Biochemist: The surface this nanobody covers is a patch of helices and loops on a cysteine-rich CPCC domain-containing protein.

The target sequence is: MKYTCIICGYKTLDGRYDWDICPICFWEDDVLYDGQDSDSPANGGLNISQAQANFMIFGACCLKDRGSVRAPTSQDEKDPDWQPLAEALRLLEEET

The starting nanobody is: EVQLVESGGGLVQAGGSLRLSCVASGIKRNFWGRAWYRQPPGNERDWVATIVVKGKFYADSVKGRFTVSRDNAKNTLYLQMNSLEPEDTATYYCWDAFDDIWGQGTLVTVSS

Backbone model:
Amino acid sequence: MKYTCIICGYKTLDGRYDWDICPICFWEDDVLYDGQDSDSPANGGLNISQAQANFMIFGACCLKDRGSVRAPTSQDEKDPDWQPLAEALRLLEEET
Amino acid sequence: EVQLVESGGGLVQAGGSLRLSCVASGIKRNFWGRAWYRQPPGNERDWVATIVVKGKFYADSVKGRFTVSRDNAKNTLYLQMNSLEPEDTATYYCWDAFDDIWGQGTLVTVSS
Repeated sequence: MKYTCIICGYKTLDGRYDWDICPICFWEDDVLYDGQDSDSPANGGLNISQAQANFMIFGACCLKDRGSVRAPTSQDEKDPDWQPLAEALRLLEEET
Repeated sequence: EVQLVESGGGLVQAGGSLRLSCVASGIKRNFWGRAWYRQPPGNERDWVATIVVKGKFYADSVKGRFTVSRDNAKNTLYLQMNSLEPEDTATYYCWDAFDDIWGQGTLVTVSS
């Protein structure tokens, strides 16, 4: 059974909150996620919402990890109950 | 249901230009974020360019040569590709991250 990556929404992880690394977006899963935004020490202090926005923009949680990721395919299962945080969507839609 | 259809691919000589289109249909929300990916022969799909309301983003390998744009009245995303190189040979795909939908792809072949 694979668990959902909180950043890209694909079921890629062998467990949660065990520092497993998502092969799609390269997120190191170090956050006990309760549906609230928070920062991630293992990912350089990056907020969950910013990582979600980054994935939607350039396919990785961080730009520096572009070389380590792979694009999702039809064989990857996206969790139908997962959605990005509202803040991630706002980051894509607002002027600074 | 959202559908994405790419067009504009073809054979072009190195140094040439092409303009790709991605027409979206079935859209039920204002959608401002769409991406271009490409899959070179025998390789994984890789990110090329994305346009969102906030701005435009490009992979390092295409900066200065490719320009992404959109026409909201036509629900169309464009990729203007200039100074094409043989390494740009790939099937180019449009991706809608919000609905997780890919187009069928359009083949671009750049000959030397």

Numbering each chain sequentially, without an antibody scheme, where do they meet?

Structural biologist: Binder Trp47 and Thr50 hydrogen-bond to the backbone of target Ile57, binder Asp46 forms a salt bridge with target Arg66, and CDR3 reaches target Tyr10, Met56 and Leu89. All structures and binding changes here are computed predictions, unconfirmed by experiment.

Biochemist: What does Thr50Asp/Val53Lys/Ala97Gly do to the nanobody?

Structural biologist: Predicted binding is reduced. The original residues touch target Ile57, Glu93 and Met56, respectively, but the variant has no reliable pose to show what replaces those contacts.

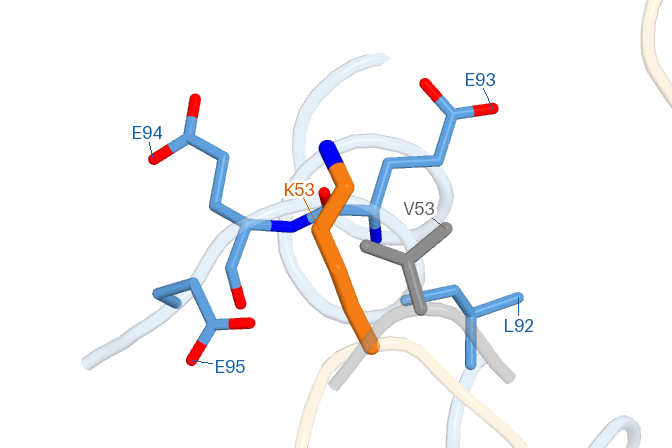
Val53Lys overlaid on the earlier pose near target Glu93, with the old side chain gray, the new orange and target residues blue. These views use one predicted model apiece and draw its polar contacts as dashes; the text follows the consensus of the predictions, so the two can differ.

Biochemist: And Thr50Leu/Phe57Thr/Ala97Tyr/Asp100Gln?

Structural biologist: It sharply reduces predicted binding, leaving the placement uncertain. Leucine lacks the hydroxyl that binder Thr50 offers target Ile57, and tyrosine might crowd target Met56.

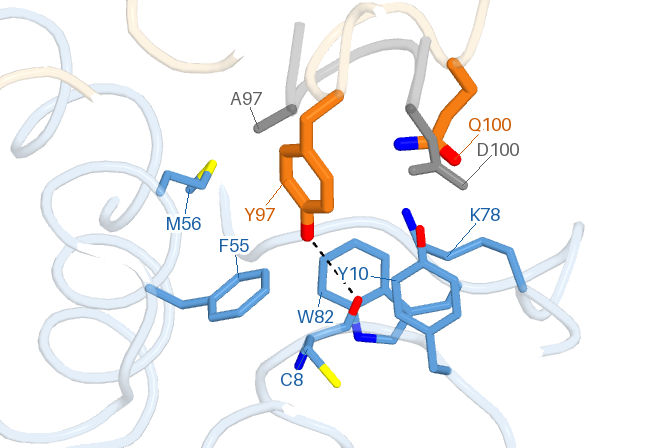
Ala97Tyr/Asp100Gln with target Tyr10, Met56 and Trp82.

Biochemist: What about Gly55Lys/Asp100Arg?

Structural biologist: Predicted binding is improved, making this the best design so far. In CDR3, Asp100 hydrogen-bonds to target Tyr10; arginine instead bonds to the target's Gly9 backbone and lies against Tyr10, Lys78 and Trp82. Its long, flat-ended side chain plausibly suits those aromatic rings. However, Lys55 in CDR2 adds a hydrogen bond to target Thr96, so either edit could be responsible.

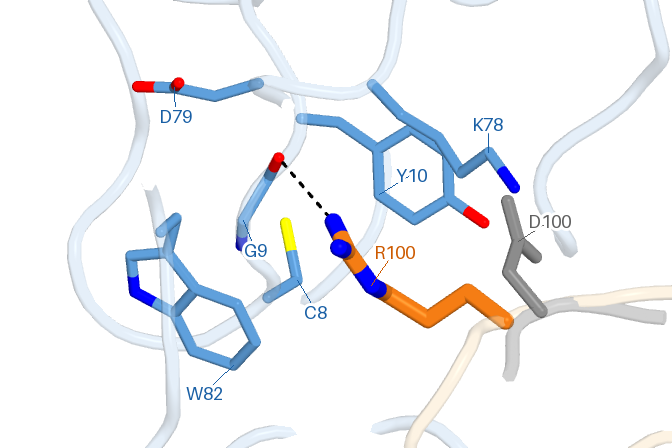
Asp100Arg with target Gly9, Tyr10, Lys78 and Trp82.

Biochemist: From there, Phe57Tyr/Asp99Asn/Arg100Lys?

Structural biologist: Predicted binding is greatly reduced, and the pose shifts. Binder residue 99 loses its backbone hydrogen bond to target Lys78. Lysine at 100 bonds to the target's Cys8 backbone instead of Gly9 and leaves Trp82, suggesting that charge alone may not replace arginine.

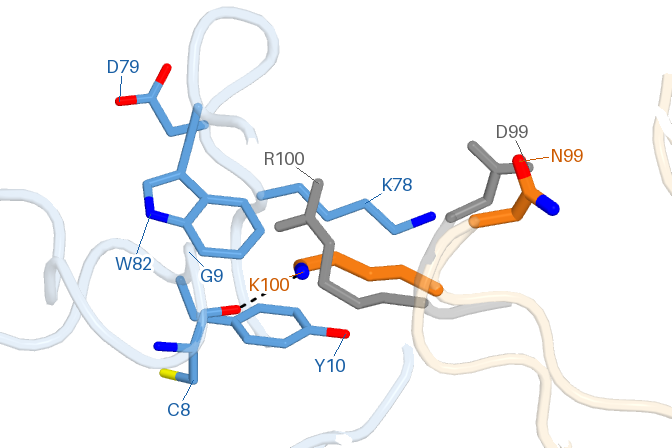
Arg100Lys/Asp99Asn with target Cys8, Gly9, Lys78 and Trp82.

Biochemist: How does Thr50Arg/Val52Gly/Asp99Trp/Arg100Ala fare?

Structural biologist: There is a large reduction in predicted binding, with no dependable pose. Alanine cannot span target Gly9 and Trp82 as arginine does, and the threonine bonded to target Ile57 is gone, so both sites may suffer.

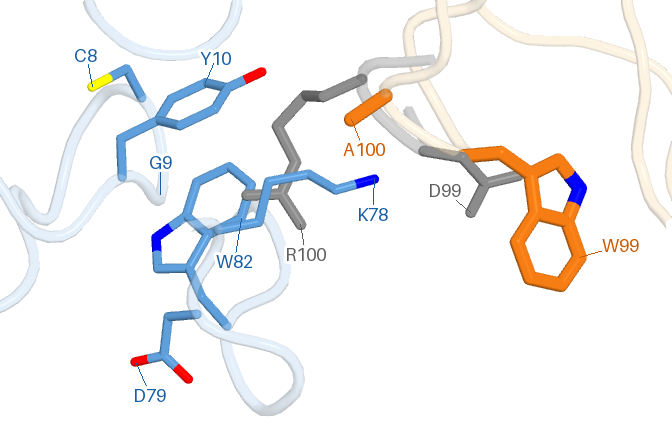
Arg100Ala/Asp99Trp overlaid on the earlier pose, with target Tyr10, Lys78 and Trp82.

Biochemist: And Thr50Ile/Val53Asp/Lys54Arg, all in CDR2?

Structural biologist: Predicted binding is strongly reduced. The new contacts are unclear, but isoleucine keeps threonine's branching without its hydroxyl, and aspartate could repel target Glu93, which the valine touches.

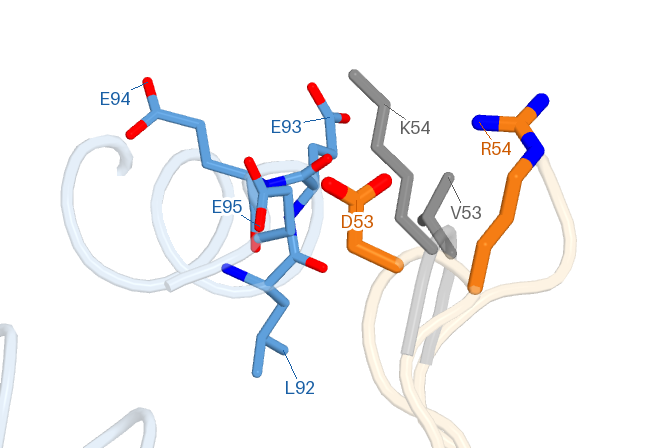
Lys54Arg/Val53Asp overlaid on the earlier pose, with target Glu93 and Glu95.

Biochemist: What happens with Gly33Val/Phe98Leu/Asp99Leu?

Structural biologist: This improves predicted binding, and all three edits carry forward. Val33 in CDR1 now grazes target Met56 and Leu92, and binder Phe31 takes over from Val53 against target Glu93. Yet residue 98 packs less against target Met56, Pro84 and Leu89, and residue 99 loses its backbone bond to target Lys78. The contacts do not readily explain the gain.

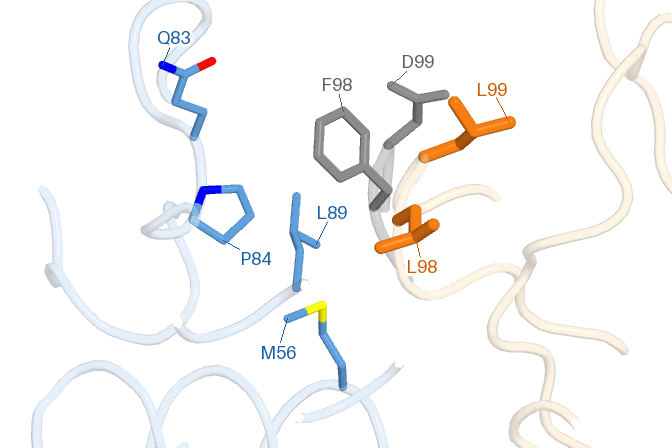
Phe98Leu/Asp99Leu with target Met56, Pro84 and Leu89.

Biochemist: Then Lys55Leu/Ala97Thr/Arg100Lys/Ile101Tyr?

Structural biologist: Predicted binding is much reduced, and the variant cannot be placed reliably. It replaces the lysine beside target Glu95, the alanine on target Met56 and the arginine bonded to target Gly9; any could matter.

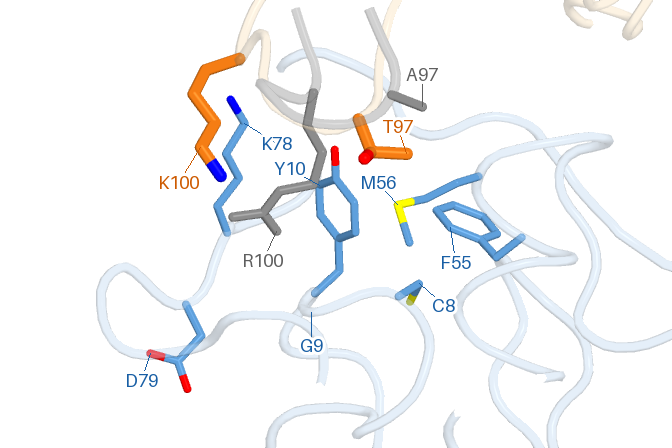
Arg100Lys/Ala97Thr overlaid on the earlier pose, with target Gly9, Tyr10 and Met56.

Biochemist: What about Val33Leu/Arg100Tyr?

Structural biologist: That pair reduces predicted binding. Binder Leu33 sits more firmly on target Met56, while the tyrosine retains the target's Tyr10, Lys78 and Trp82, adds Phe55, and bonds to the Cys8 backbone instead of Gly9. Extra packing may not compensate for arginine's charge and hydrogen bonds.

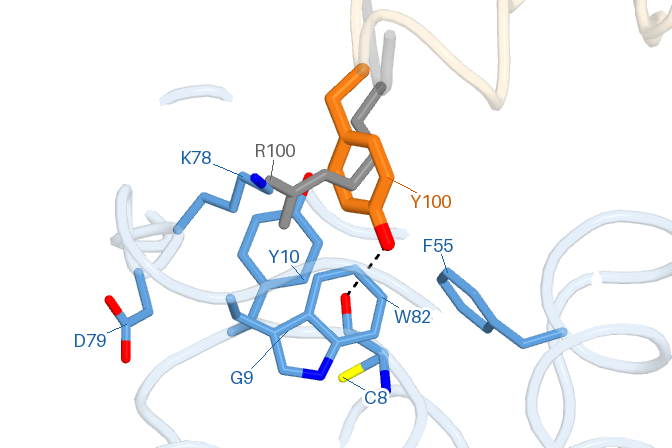
Arg100Tyr with target Cys8, Tyr10, Phe55 and Trp82.

Biochemist: And Lys54Ser/Arg100Gly?

Structural biologist: Predicted binding is reduced. Glycine only brushes target Tyr10 and Lys78, giving up arginine's network. That seems the likelier cause, although residue 54 also loses a faint contact with target Glu95.

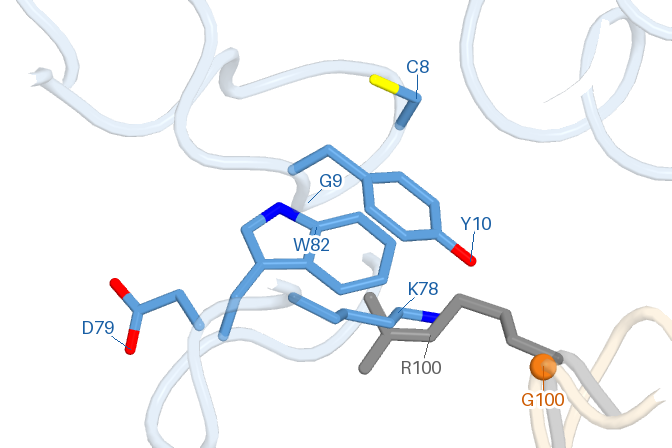
Arg100Gly with target Gly9, Tyr10, Lys78 and Trp82.

Biochemist: How does Trp32Leu/Val52Leu/Phe57Tyr/Ala97Ser fare?

Structural biologist: Predicted binding is improved, so it becomes the best design so far. Binder Leu32 rests on target Leu92 and Glu93, whereas tryptophan has no stable contact. Leucine at 52, longer than valine, reaches target Ile57 as well as Leu92. Serine at 97 keeps alanine's contact with target Met56 and adds a hydrogen bond to its backbone, while the ring at 57 stays on target Ile57. Closer fit and the added bond may both contribute.

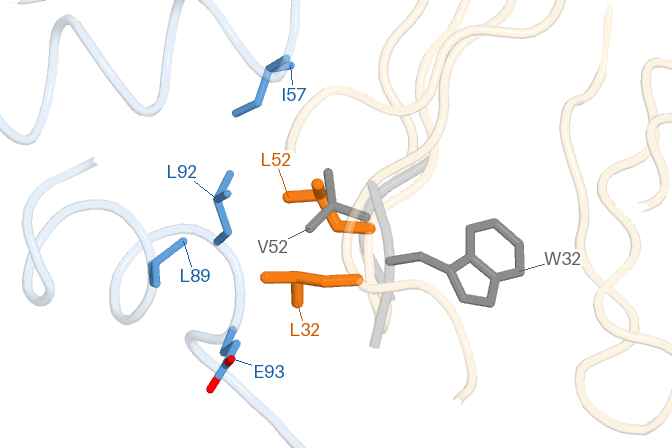
Val52Leu/Trp32Leu with target Ile57, Leu92 and Glu93.

Biochemist: From there, Asn30Ser/Phe31Leu/Lys54Ser?

Structural biologist: The result is reduced predicted binding. Residue 54 trades a salt bridge with target Glu95 for a hydrogen bond to the target's Thr96 backbone. Binder Leu32 also leaves target Leu92 and Glu93, which the new Leu31 only skims.

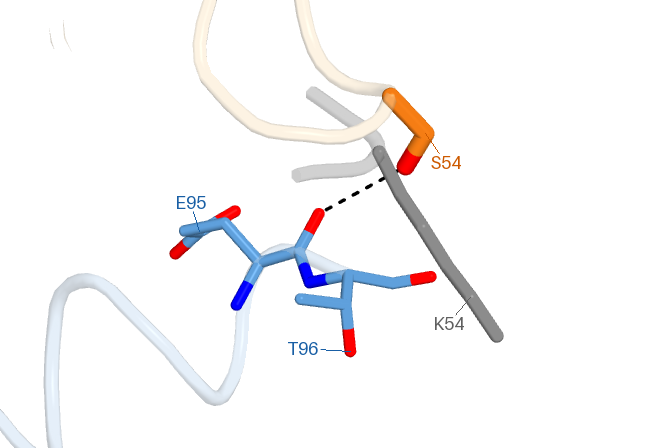
Lys54Ser with target Glu95 and Thr96.

Biochemist: And Asn30Ser/Phe31Leu/Val53Gly?

Structural biologist: Predicted binding is again reduced. None of the replaced residues steadily touches the target, but binder Leu31 now takes Leu32's place on target Leu92 and Glu93. Since binder Lys54 is retained, the shared CDR1 edits may be costly themselves.

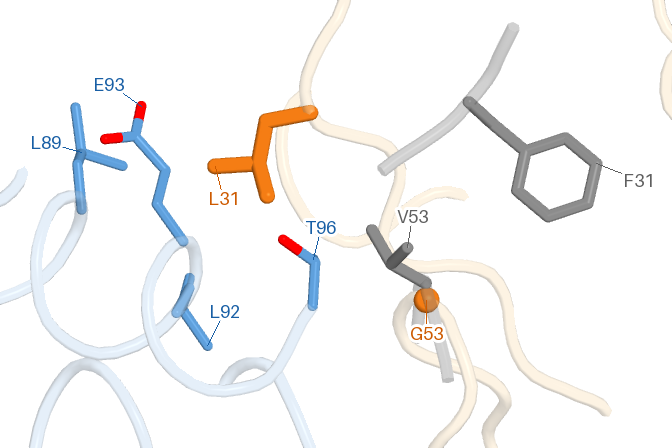
Phe31Leu/Val53Gly with target Leu92, Glu93 and Thr96, the old binder overlaid on the new pose.

Biochemist: What does Leu52Phe/Ser97Phe/Leu98Phe/Leu99Lys do?

Structural biologist: It greatly reduces predicted binding. Binder Phe97 gains target Phe55, Trp82 and Pro84 but loses serine's hydrogen bond. Meanwhile residue 52 leaves target Ile57, binder Arg100 leaves target Trp82, and binder Leu32 loses its packing. The added bulk seems to displace existing contacts.

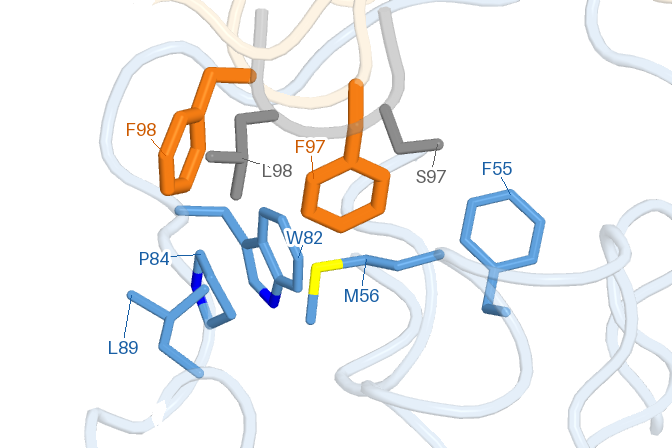
Ser97Phe/Leu98Phe with target Met56, Trp82, Pro84 and Leu89.

Biochemist: What about Leu32His/Thr50Leu/Leu98Ile/Arg100Phe?

Structural biologist: Predicted binding is sharply reduced, without a trustworthy pose. Nonpolar side chains at 50 and 100 cannot reproduce the hydrogen bonds to the target backbone at Ile57, Gly9 and Asp79, which may explain it.

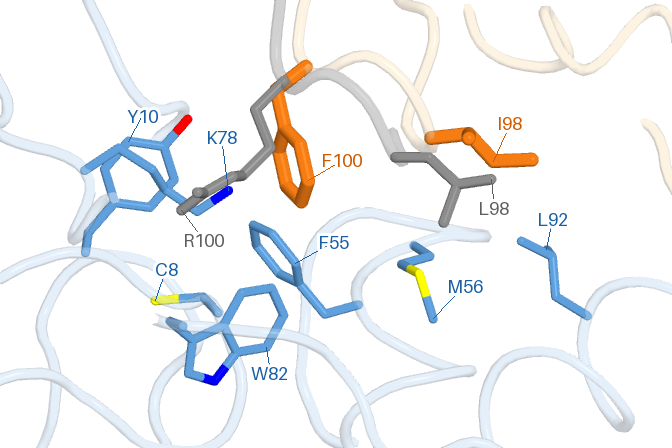
Arg100Phe/Leu98Ile with target Tyr10, Met56 and Trp82.

Biochemist: And Thr50Phe/Tyr57Trp/Arg100Glu?

Structural biologist: Here too, predicted binding is strongly reduced and the placement is uncertain. Larger rings might crowd target Ile57, and glutamate cannot donate arginine's hydrogen bonds to backbone carbonyls.

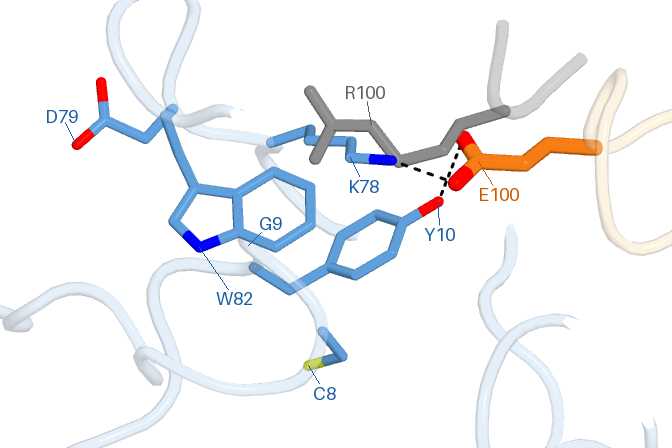
Arg100Glu with target Gly9, Tyr10, Asp79 and Trp82.

Biochemist: Which design is best overall?

Structural biologist: The one combining Gly55Lys/Asp100Arg, Gly33Val/Phe98Leu/Asp99Leu and Trp32Leu/Val52Leu/Phe57Tyr/Ala97Ser. Its predicted binding is greatly improved over the start, and its interface is modelled with confidence.

Its sequence is: EVQLVESGGGLVQAGGSLRLSCVASGIKRNFLVRAWYRQPPGNERDWVATILVKKKYYADSVKGRFTVSRDNAKNTLYLQMNSLEPEDTATYYCWDSLLRIWGQGTLVTVSS

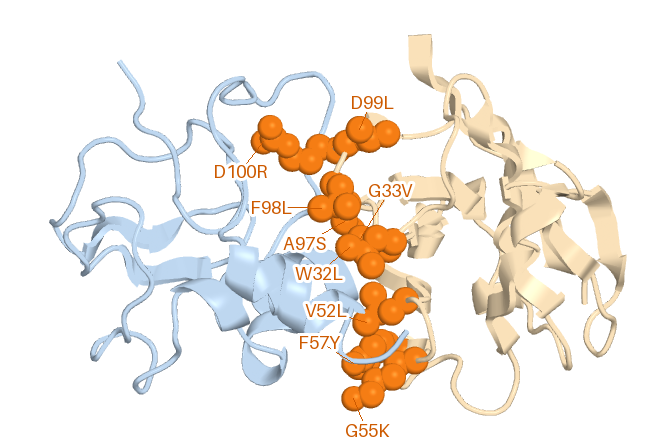
The whole final complex, with the target pale blue, the binder pale orange and side chains differing from the start as orange spheres.

Biochemist: So what does this target want from a binder?

Structural biologist: The predictions favor hydrogen bonds to its exposed backbone: binder Thr50 to target Ile57, a small serine at 97 to target Met56, and arginine at 100 to target Gly9 and Asp79, alongside the Tyr10 and Trp82 rings. Around these, they favor leucines at 32, 52 and 98 against target Leu92, Ile57 and Pro84, a ring at 57, and lysine at 54 facing target Glu95. Framework Tyr37, Asp46, Trp47 and Trp102, with Trp95 in CDR3, also carry the interface, though no variant changes them.

They disfavor replacing binder Thr50, exchanging Arg100 even for lysine, and putting large rings at 97. Because every variant combines edits, these preferences are inferences from groups of changes, with no single residue's contribution isolated.